User: The target is a YhbY family RNA-binding protein from an Archaeoglobi archaeon.

Target sequence: MLRLCNTMNAIHSKPHVQIGKAGLSEGVIEEIKRQLEDRKVIKIRFMKSIAKKREVVDDLVREIAIRTGCEVEDIRGRTAVIRKVKKEV

Starting minibinder: GNFNEGNLSDEDLRRLERIARDRLRSERALGWIAYYRRLKARRASPRSIRATAAAILRLIARLRAQ

Computed backbone of the complex, before any changes:
């Protein structure tokens, strides 16, 4: 399966993780890591309660990328698609 | 060269870093630029690189409009 196909599937799927008022707690970060390990590519949805403006979404996505080590594949609206980093040469 | 939607040259990055540091004083913009450099260094996927470049340009445009 081509890498693009995996990302396009995630973009159009139901969110695998939803983030609300509790924010990016350690528990949420650990759940994201588990989902990345299990699925390789996941969709995150940010509830309006935590992401009232679009720039907040960008900030949250950056923090997730730093704390989980993932790669950001897509940011649109209040959603992001992220993927697990593989070790490659 | 000319700006590409999905690719920021090293010259583009240095310019964006100066803007983010000196004019905007934005740790958020600097953080995104540093992340972009990491993606390029590990030869991350073109889609990841494009998504990150777009986020950088969107953030800088918003900060400049304020």
């Amino acid at each position: 399966m081509l890498r693009l196909c995996n990302t396009m599937n995630a973009i159009h799927s139901k969110p695998h993780v939803q983030i609300g008022k509790a924010g990016l707690s350690e528990g949420v970060i650990e759940e994201i890591k588990r989902q990345l390990e299990d699925r390789k590519v996941i969709k995150i949805r940010f509830m309006k309660s935590i992401a009232k403006k679009r720039e907040v979404v960008d900030d949250l996505v950056r923090e997730i990328a730093i704390r989980t080590g993932c790669e950001v594949e897509d940011i649109r609206g209040r959603t992001a698609v992220i993927r697990k980093v593989k070790k490659e040469v | 060269g000319n700006f590409n939607e999905g690719n920021l040259s090293d010259e583009d990055l240095r310019r964006l870093e100066r803007i983010a540091r000196d004019r905007l004083r934005s740790e958020r913009a600097l953080g995104w630029i540093a992340y972009y450099r990491r993606l390029k260094a590990r030869r991350a996927s073109p889609r990841s690189i494009r998504a990150t470049a777009a986020a950088i340009l969107r953030l800088i445009a918003r900060l400049r409009a304020q």

All structures here are modeled, so every effect on binding is a prediction rather than a measurement.

Does the binder mutation Pro46→Phe help or hurt binding?

Advisor: Neither, by prediction, so the starting design remains the running best. Position 46 lies in the binder's third helix, where neither proline nor phenylalanine keeps a steady contact with the target. Binder Arg47 loses a hydrogen bond to the backbone of target Glu73, at no apparent cost.

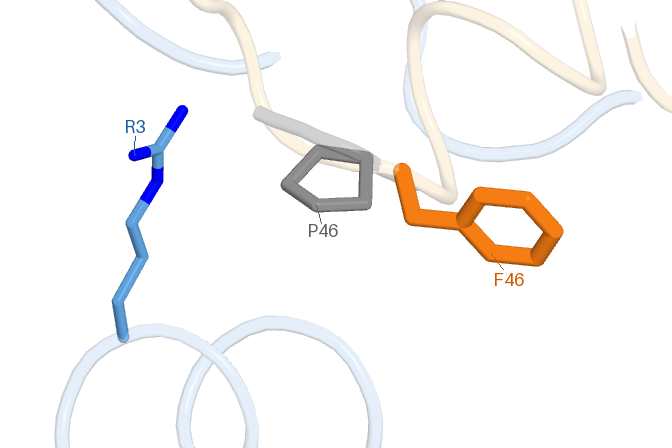
Pro46→Phe with target Arg3, showing the old side chain in gray, the new one in orange and the target residue in blue. Only one of the repeated predictions is pictured each time, with dashes for its possible hydrogen bonds; the discussion ignores those that don't recur across predictions.

User: In which direction does Ala51→Val move binding?

Advisor: Sharply upward in the predictions, making this the running best. In the third helix, alanine only grazes target Val72, Glu73 and Asp74, whereas valine rests against target Glu73, Asp74 and Ile75. Its two extra methyl groups probably fill space along this target strand. Binder Arg62 also gains a salt bridge to target Asp59.

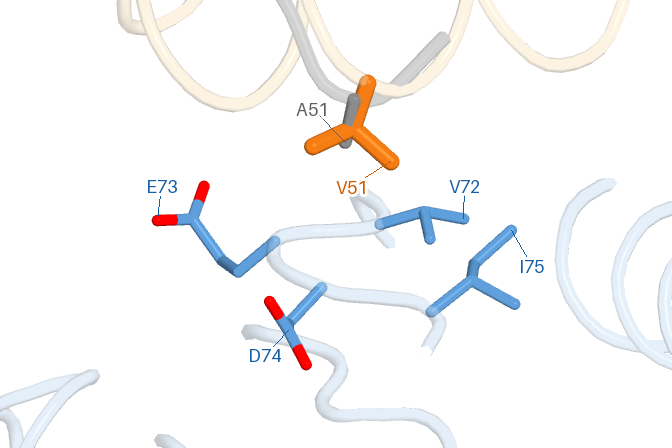
Ala51→Val with target Val72, Glu73, Asp74 and Ile75.

User: Where does Arg47→Leu stand relative to the running best?

Advisor: Far behind in predicted binding, so arginine stays. From the third helix, it lies against target Thr7 and Glu73, hydrogen-bonds to the latter's backbone and forms a salt bridge with target Asp74. Leucine keeps only the packing against Glu73, and the binder shifts. This acidic patch seems to favor a long, positive hydrogen-bond donor.

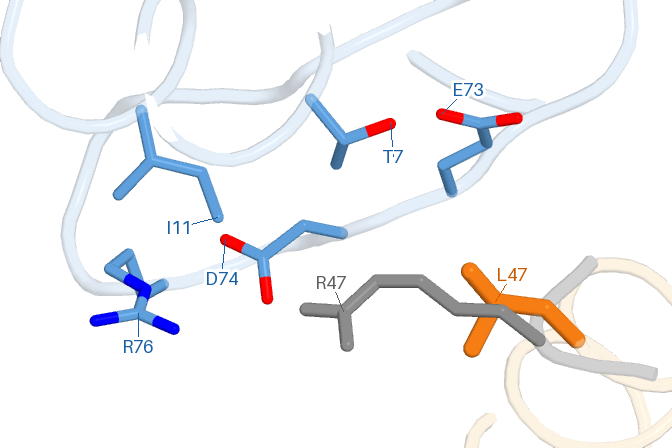
Arg47→Leu with target Thr7, Glu73, Asp74 and Arg76.

User: Is Tyr35→Phe an upgrade?

Advisor: No, it is a predicted downgrade and is dropped. This second-helix tyrosine touches target Ala65 and hydrogen-bonds to the backbone of target Cys70. Phenylalanine meets target Arg62, Ala65 and Ile66, but has no hydroxyl for that bond. The broader packing apparently fails to compensate.

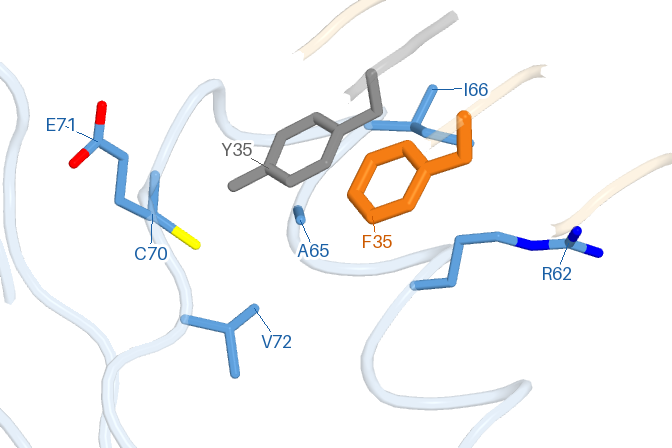
Tyr35→Phe with target Arg62, Ala65, Ile66 and Cys70.

User: Does Leu39→Phe help or hurt?

Advisor: It hurts predicted binding badly, so leucine stays. Both side chains reach from the second helix to target Glu71, but with phenylalanine, binder Arg42 loses its salt bridge to that glutamate. The rigid ring may crowd this spot, though the contacts alone do not explain so large a drop.

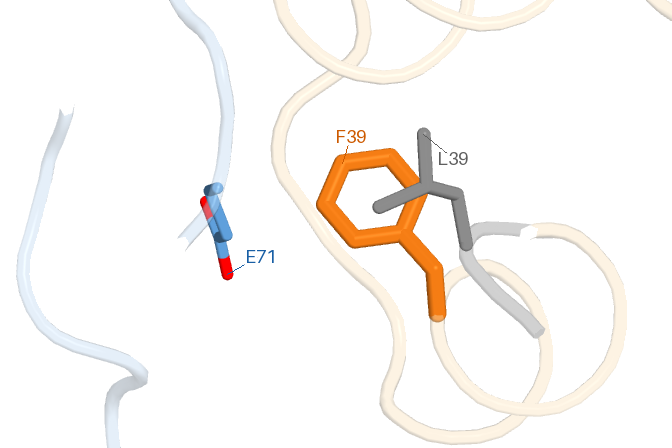
Leu39→Phe with target Glu71.

User: Which way does binding go with Ser48→Arg?

Advisor: Steeply downward, as computed, and serine is retained. This small third-helix residue hydrogen-bonds to target Glu73. With arginine, the binder cannot be placed reliably, so its new contacts are unknown. There may be too little room for it, however attractive the nearby acidic residues look.

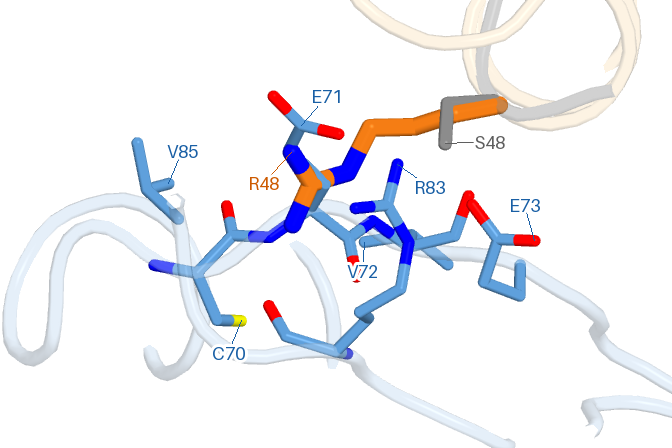
Ser48→Arg laid onto the earlier design's pose, with target Cys70, Glu71, Val72 and Glu73.

User: How does Ala55→Val compare with the running best?

Advisor: It comes out ahead in predicted binding and joins Val51 in the running best. Alanine, in the third helix, only brushes target Ile75, while valine settles against target Asp58. Binder Trp32 now meets that aspartate too, and the backbone of binder Gly31 gains a hydrogen bond to target Arg62. The modest added bulk may seat both helices more snugly.

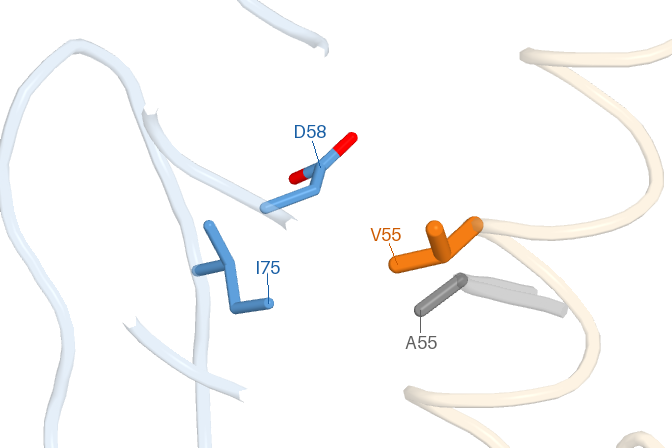
Ala55→Val with target Asp58 and Ile75.

User: Is Val51→Ala an upgrade on that design?

Advisor: No, it is a large predicted downgrade, so valine stays. Packing against target Ile75 gives way to glancing contact with target Val72 and Glu73, and binder Arg47 loses its salt bridge to target Asp74. This step suggests that the binder's Val55 cannot stand in for Val51.

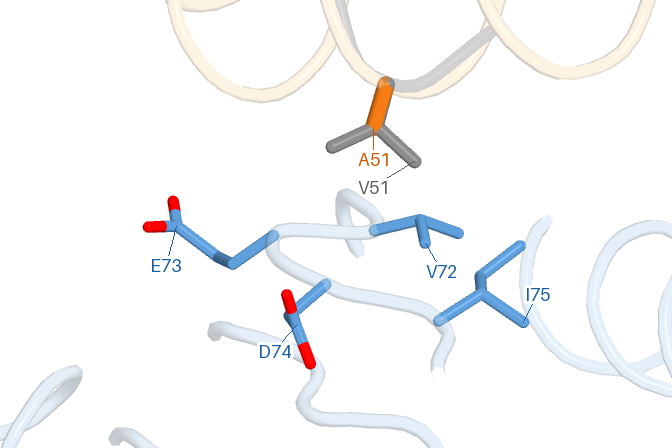
Val51→Ala with target Val72, Glu73, Asp74 and Ile75.

User: Does Arg42→Ser hurt binding or help it?

Advisor: Neither, in the predictions, and the running best keeps arginine. Serine gives up this second-helix residue's salt bridge to target Glu71 and makes no lasting contact of its own. The bridge thus looks dispensable, so its loss alone is unlikely to explain the Leu39→Phe result.

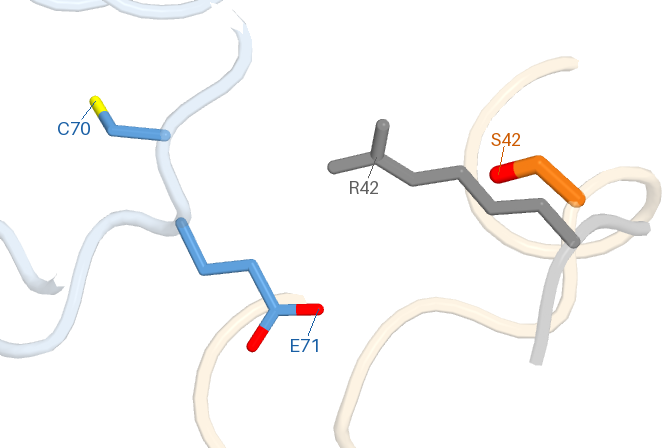
Arg42→Ser with target Cys70 and Glu71.

User: What direction does binding take with Ser48→Leu?

Advisor: Downward: modeled binding deteriorates greatly, and the mutation is dropped. In the running best, serine only skims target Glu71 and Val72. Leucine presses against Val72, but binder Gly31 and Ser45 lose their backbone hydrogen bonds to the target, and binder Arg47 loses its bridge to target Asp74. The bulk probably displaces these polar contacts.

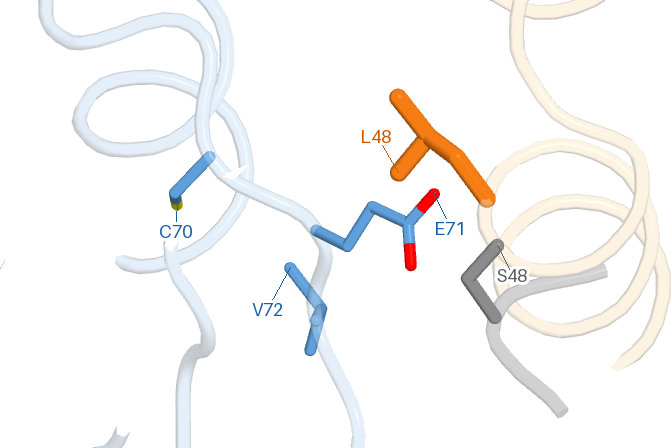
Ser48→Leu with target Cys70, Glu71 and Val72.

User: Where does Arg58→Asn stand against the running best?

Advisor: Level in predicted binding, so it is not carried forward. This third-helix arginine pairs with target Asp58 but also sits near the positive target Arg54. Asparagine holds no steady contact, so attraction and repulsion vanish together and may roughly cancel.

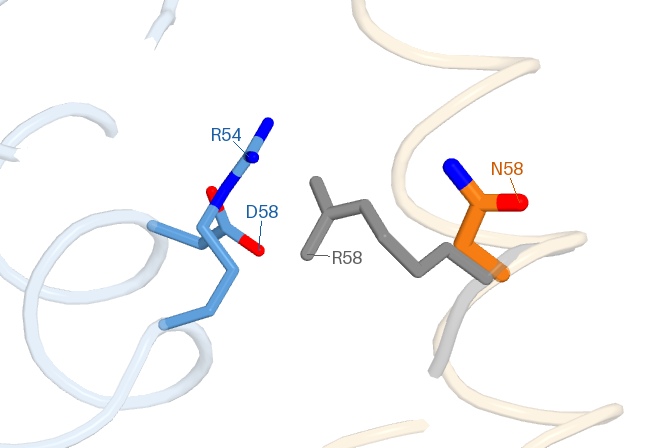
Arg58→Asn with target Arg54 and Asp58.

User: Would Val51→Met be an upgrade?

Advisor: No, it is computed to be a major downgrade, and valine remains. Methionine keeps valine's contact with target Ile75 and adds target Val72 and Asp74, so lost packing is not the explanation. A long, flexible chain may simply fit less well than a compact, branched one.

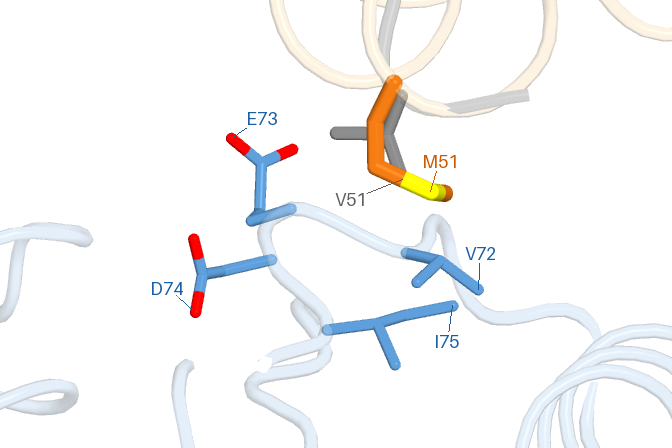
Val51→Met with target Val72, Glu73, Asp74 and Ile75.

User: Is binding helped or hurt by Trp32→Tyr?

Advisor: Hurt severely, according to the predictions, so tryptophan stays. From the second helix, it lies against target Asp58 and Arg62 and hydrogen-bonds to target Asp59. Tyrosine keeps both packing partners but bonds to the backbone of Asp58 instead. Binder Tyr35 also leaves target Ile66, and binder Arg47 loses a salt bridge to target Glu73. The larger indole ring may help align the wider interface.

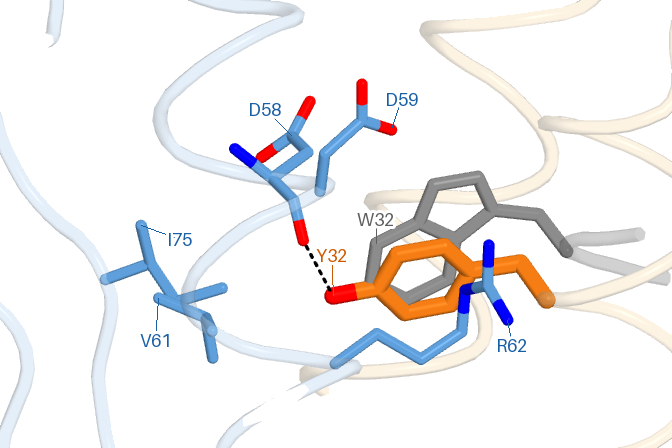
Trp32→Tyr with target Asp58, Asp59 and Arg62.

User: Which way does Val51→Glu shift binding?

Advisor: Downward, by prediction, so valine is kept. Glutamate trades packing against target Ile75 for a hydrogen bond to its backbone, and lies against the likewise negative target Asp74. Charge repulsion and the lost hydrophobic contact probably outweigh the new bond.

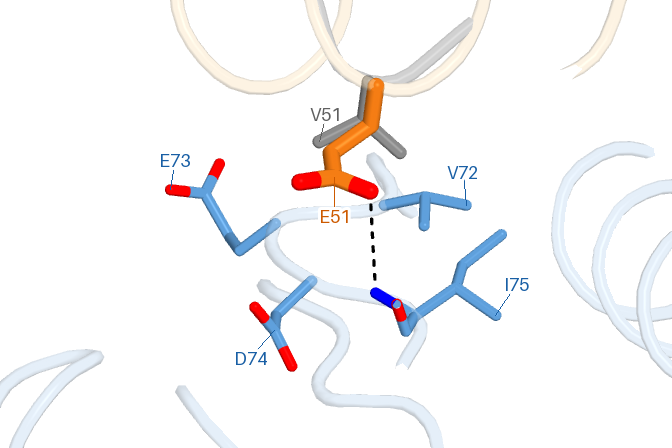
Val51→Glu with target Val72, Glu73, Asp74 and Ile75.

User: Where does Arg28→Glu land relative to the running best?

Advisor: Far behind in modeled binding, so arginine stays. It reaches from the second helix to target Glu55 and Asp59, forming a salt bridge with the latter. Glutamate still touches Asp59, but attraction becomes repulsion, the likely cause of the drop. Binder Trp32 also loses its hydrogen bond to that aspartate.

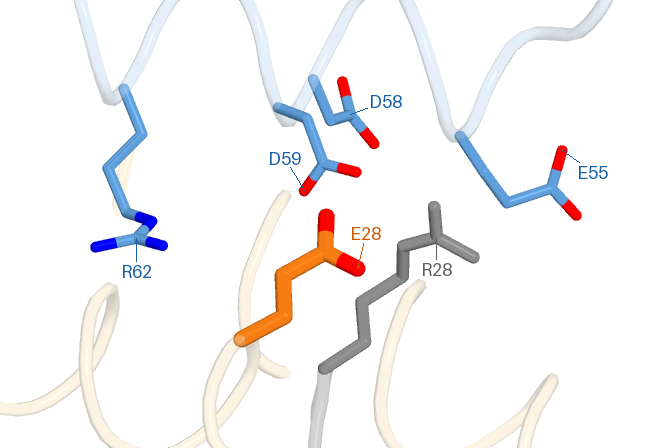
Arg28→Glu with target Glu55, Asp58, Asp59 and Arg62.

User: Is Ser48→Ile an upgrade over the running best?

Advisor: No, it is a steep predicted downgrade, and serine stays. Light contact with target Glu71 and Val72 becomes equally light contact with target Cys70 and Val72. As with leucine, binder Ser45 loses its backbone bond to target Glu71, and binder Arg47 its bridge to target Asp74. Arginine, leucine and isoleucine all fare poorly here, which points to a size limit.

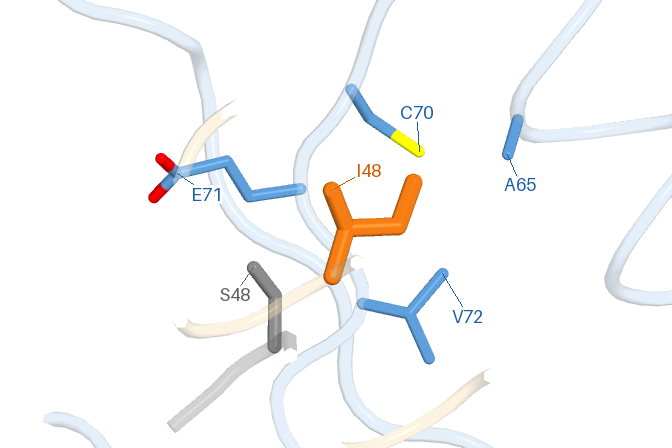
Ser48→Ile with target Ala65, Cys70, Glu71 and Val72.

User: Which design is best overall?

Advisor: Ala51→Val + Ala55→Val, which is predicted to bind far better than the start and has a confidently modeled interface.

Its sequence: GNFNEGNLSDEDLRRLERIARDRLRSERALGWIAYYRRLKARRASPRSIRVTAAVILRLIARLRAQ

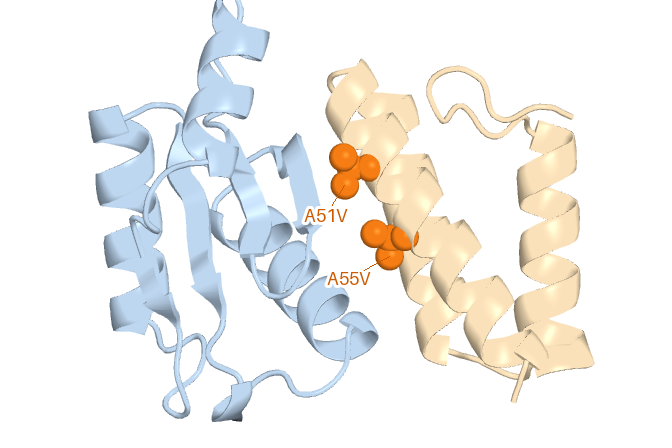
The whole final complex, with the target pale blue, the binder pale orange and the side chains from Ala51→Val + Ala55→Val as orange spheres.

User: What does this target want from a binder?

Advisor: The predictions favor compact hydrophobic packing flanked by positive charges. On the binder's third helix, valine suits position 51, against target Ile75, and position 55, against target Asp58. Binder Arg47 pairs with target Glu73 and Asp74, and binder Arg28 with target Asp59. On the second helix, Trp32 and Tyr35 provide aromatic surfaces against the target's helix. Tyrosine is favored over phenylalanine at 35, although its bond to target Cys70 is absent from the final model.

The predictions disfavor bulk at binder position 48, phenylalanine in place of Leu39, tyrosine in place of Trp32, and a smaller, longer or acidic side chain at 51. They also argue against removing the charge at 47 or reversing it at 28. Binder positions 42, 46 and 58 each tolerate the one replacement tried, so the salt bridges most worth preserving appear to be those of Arg28 and Arg47.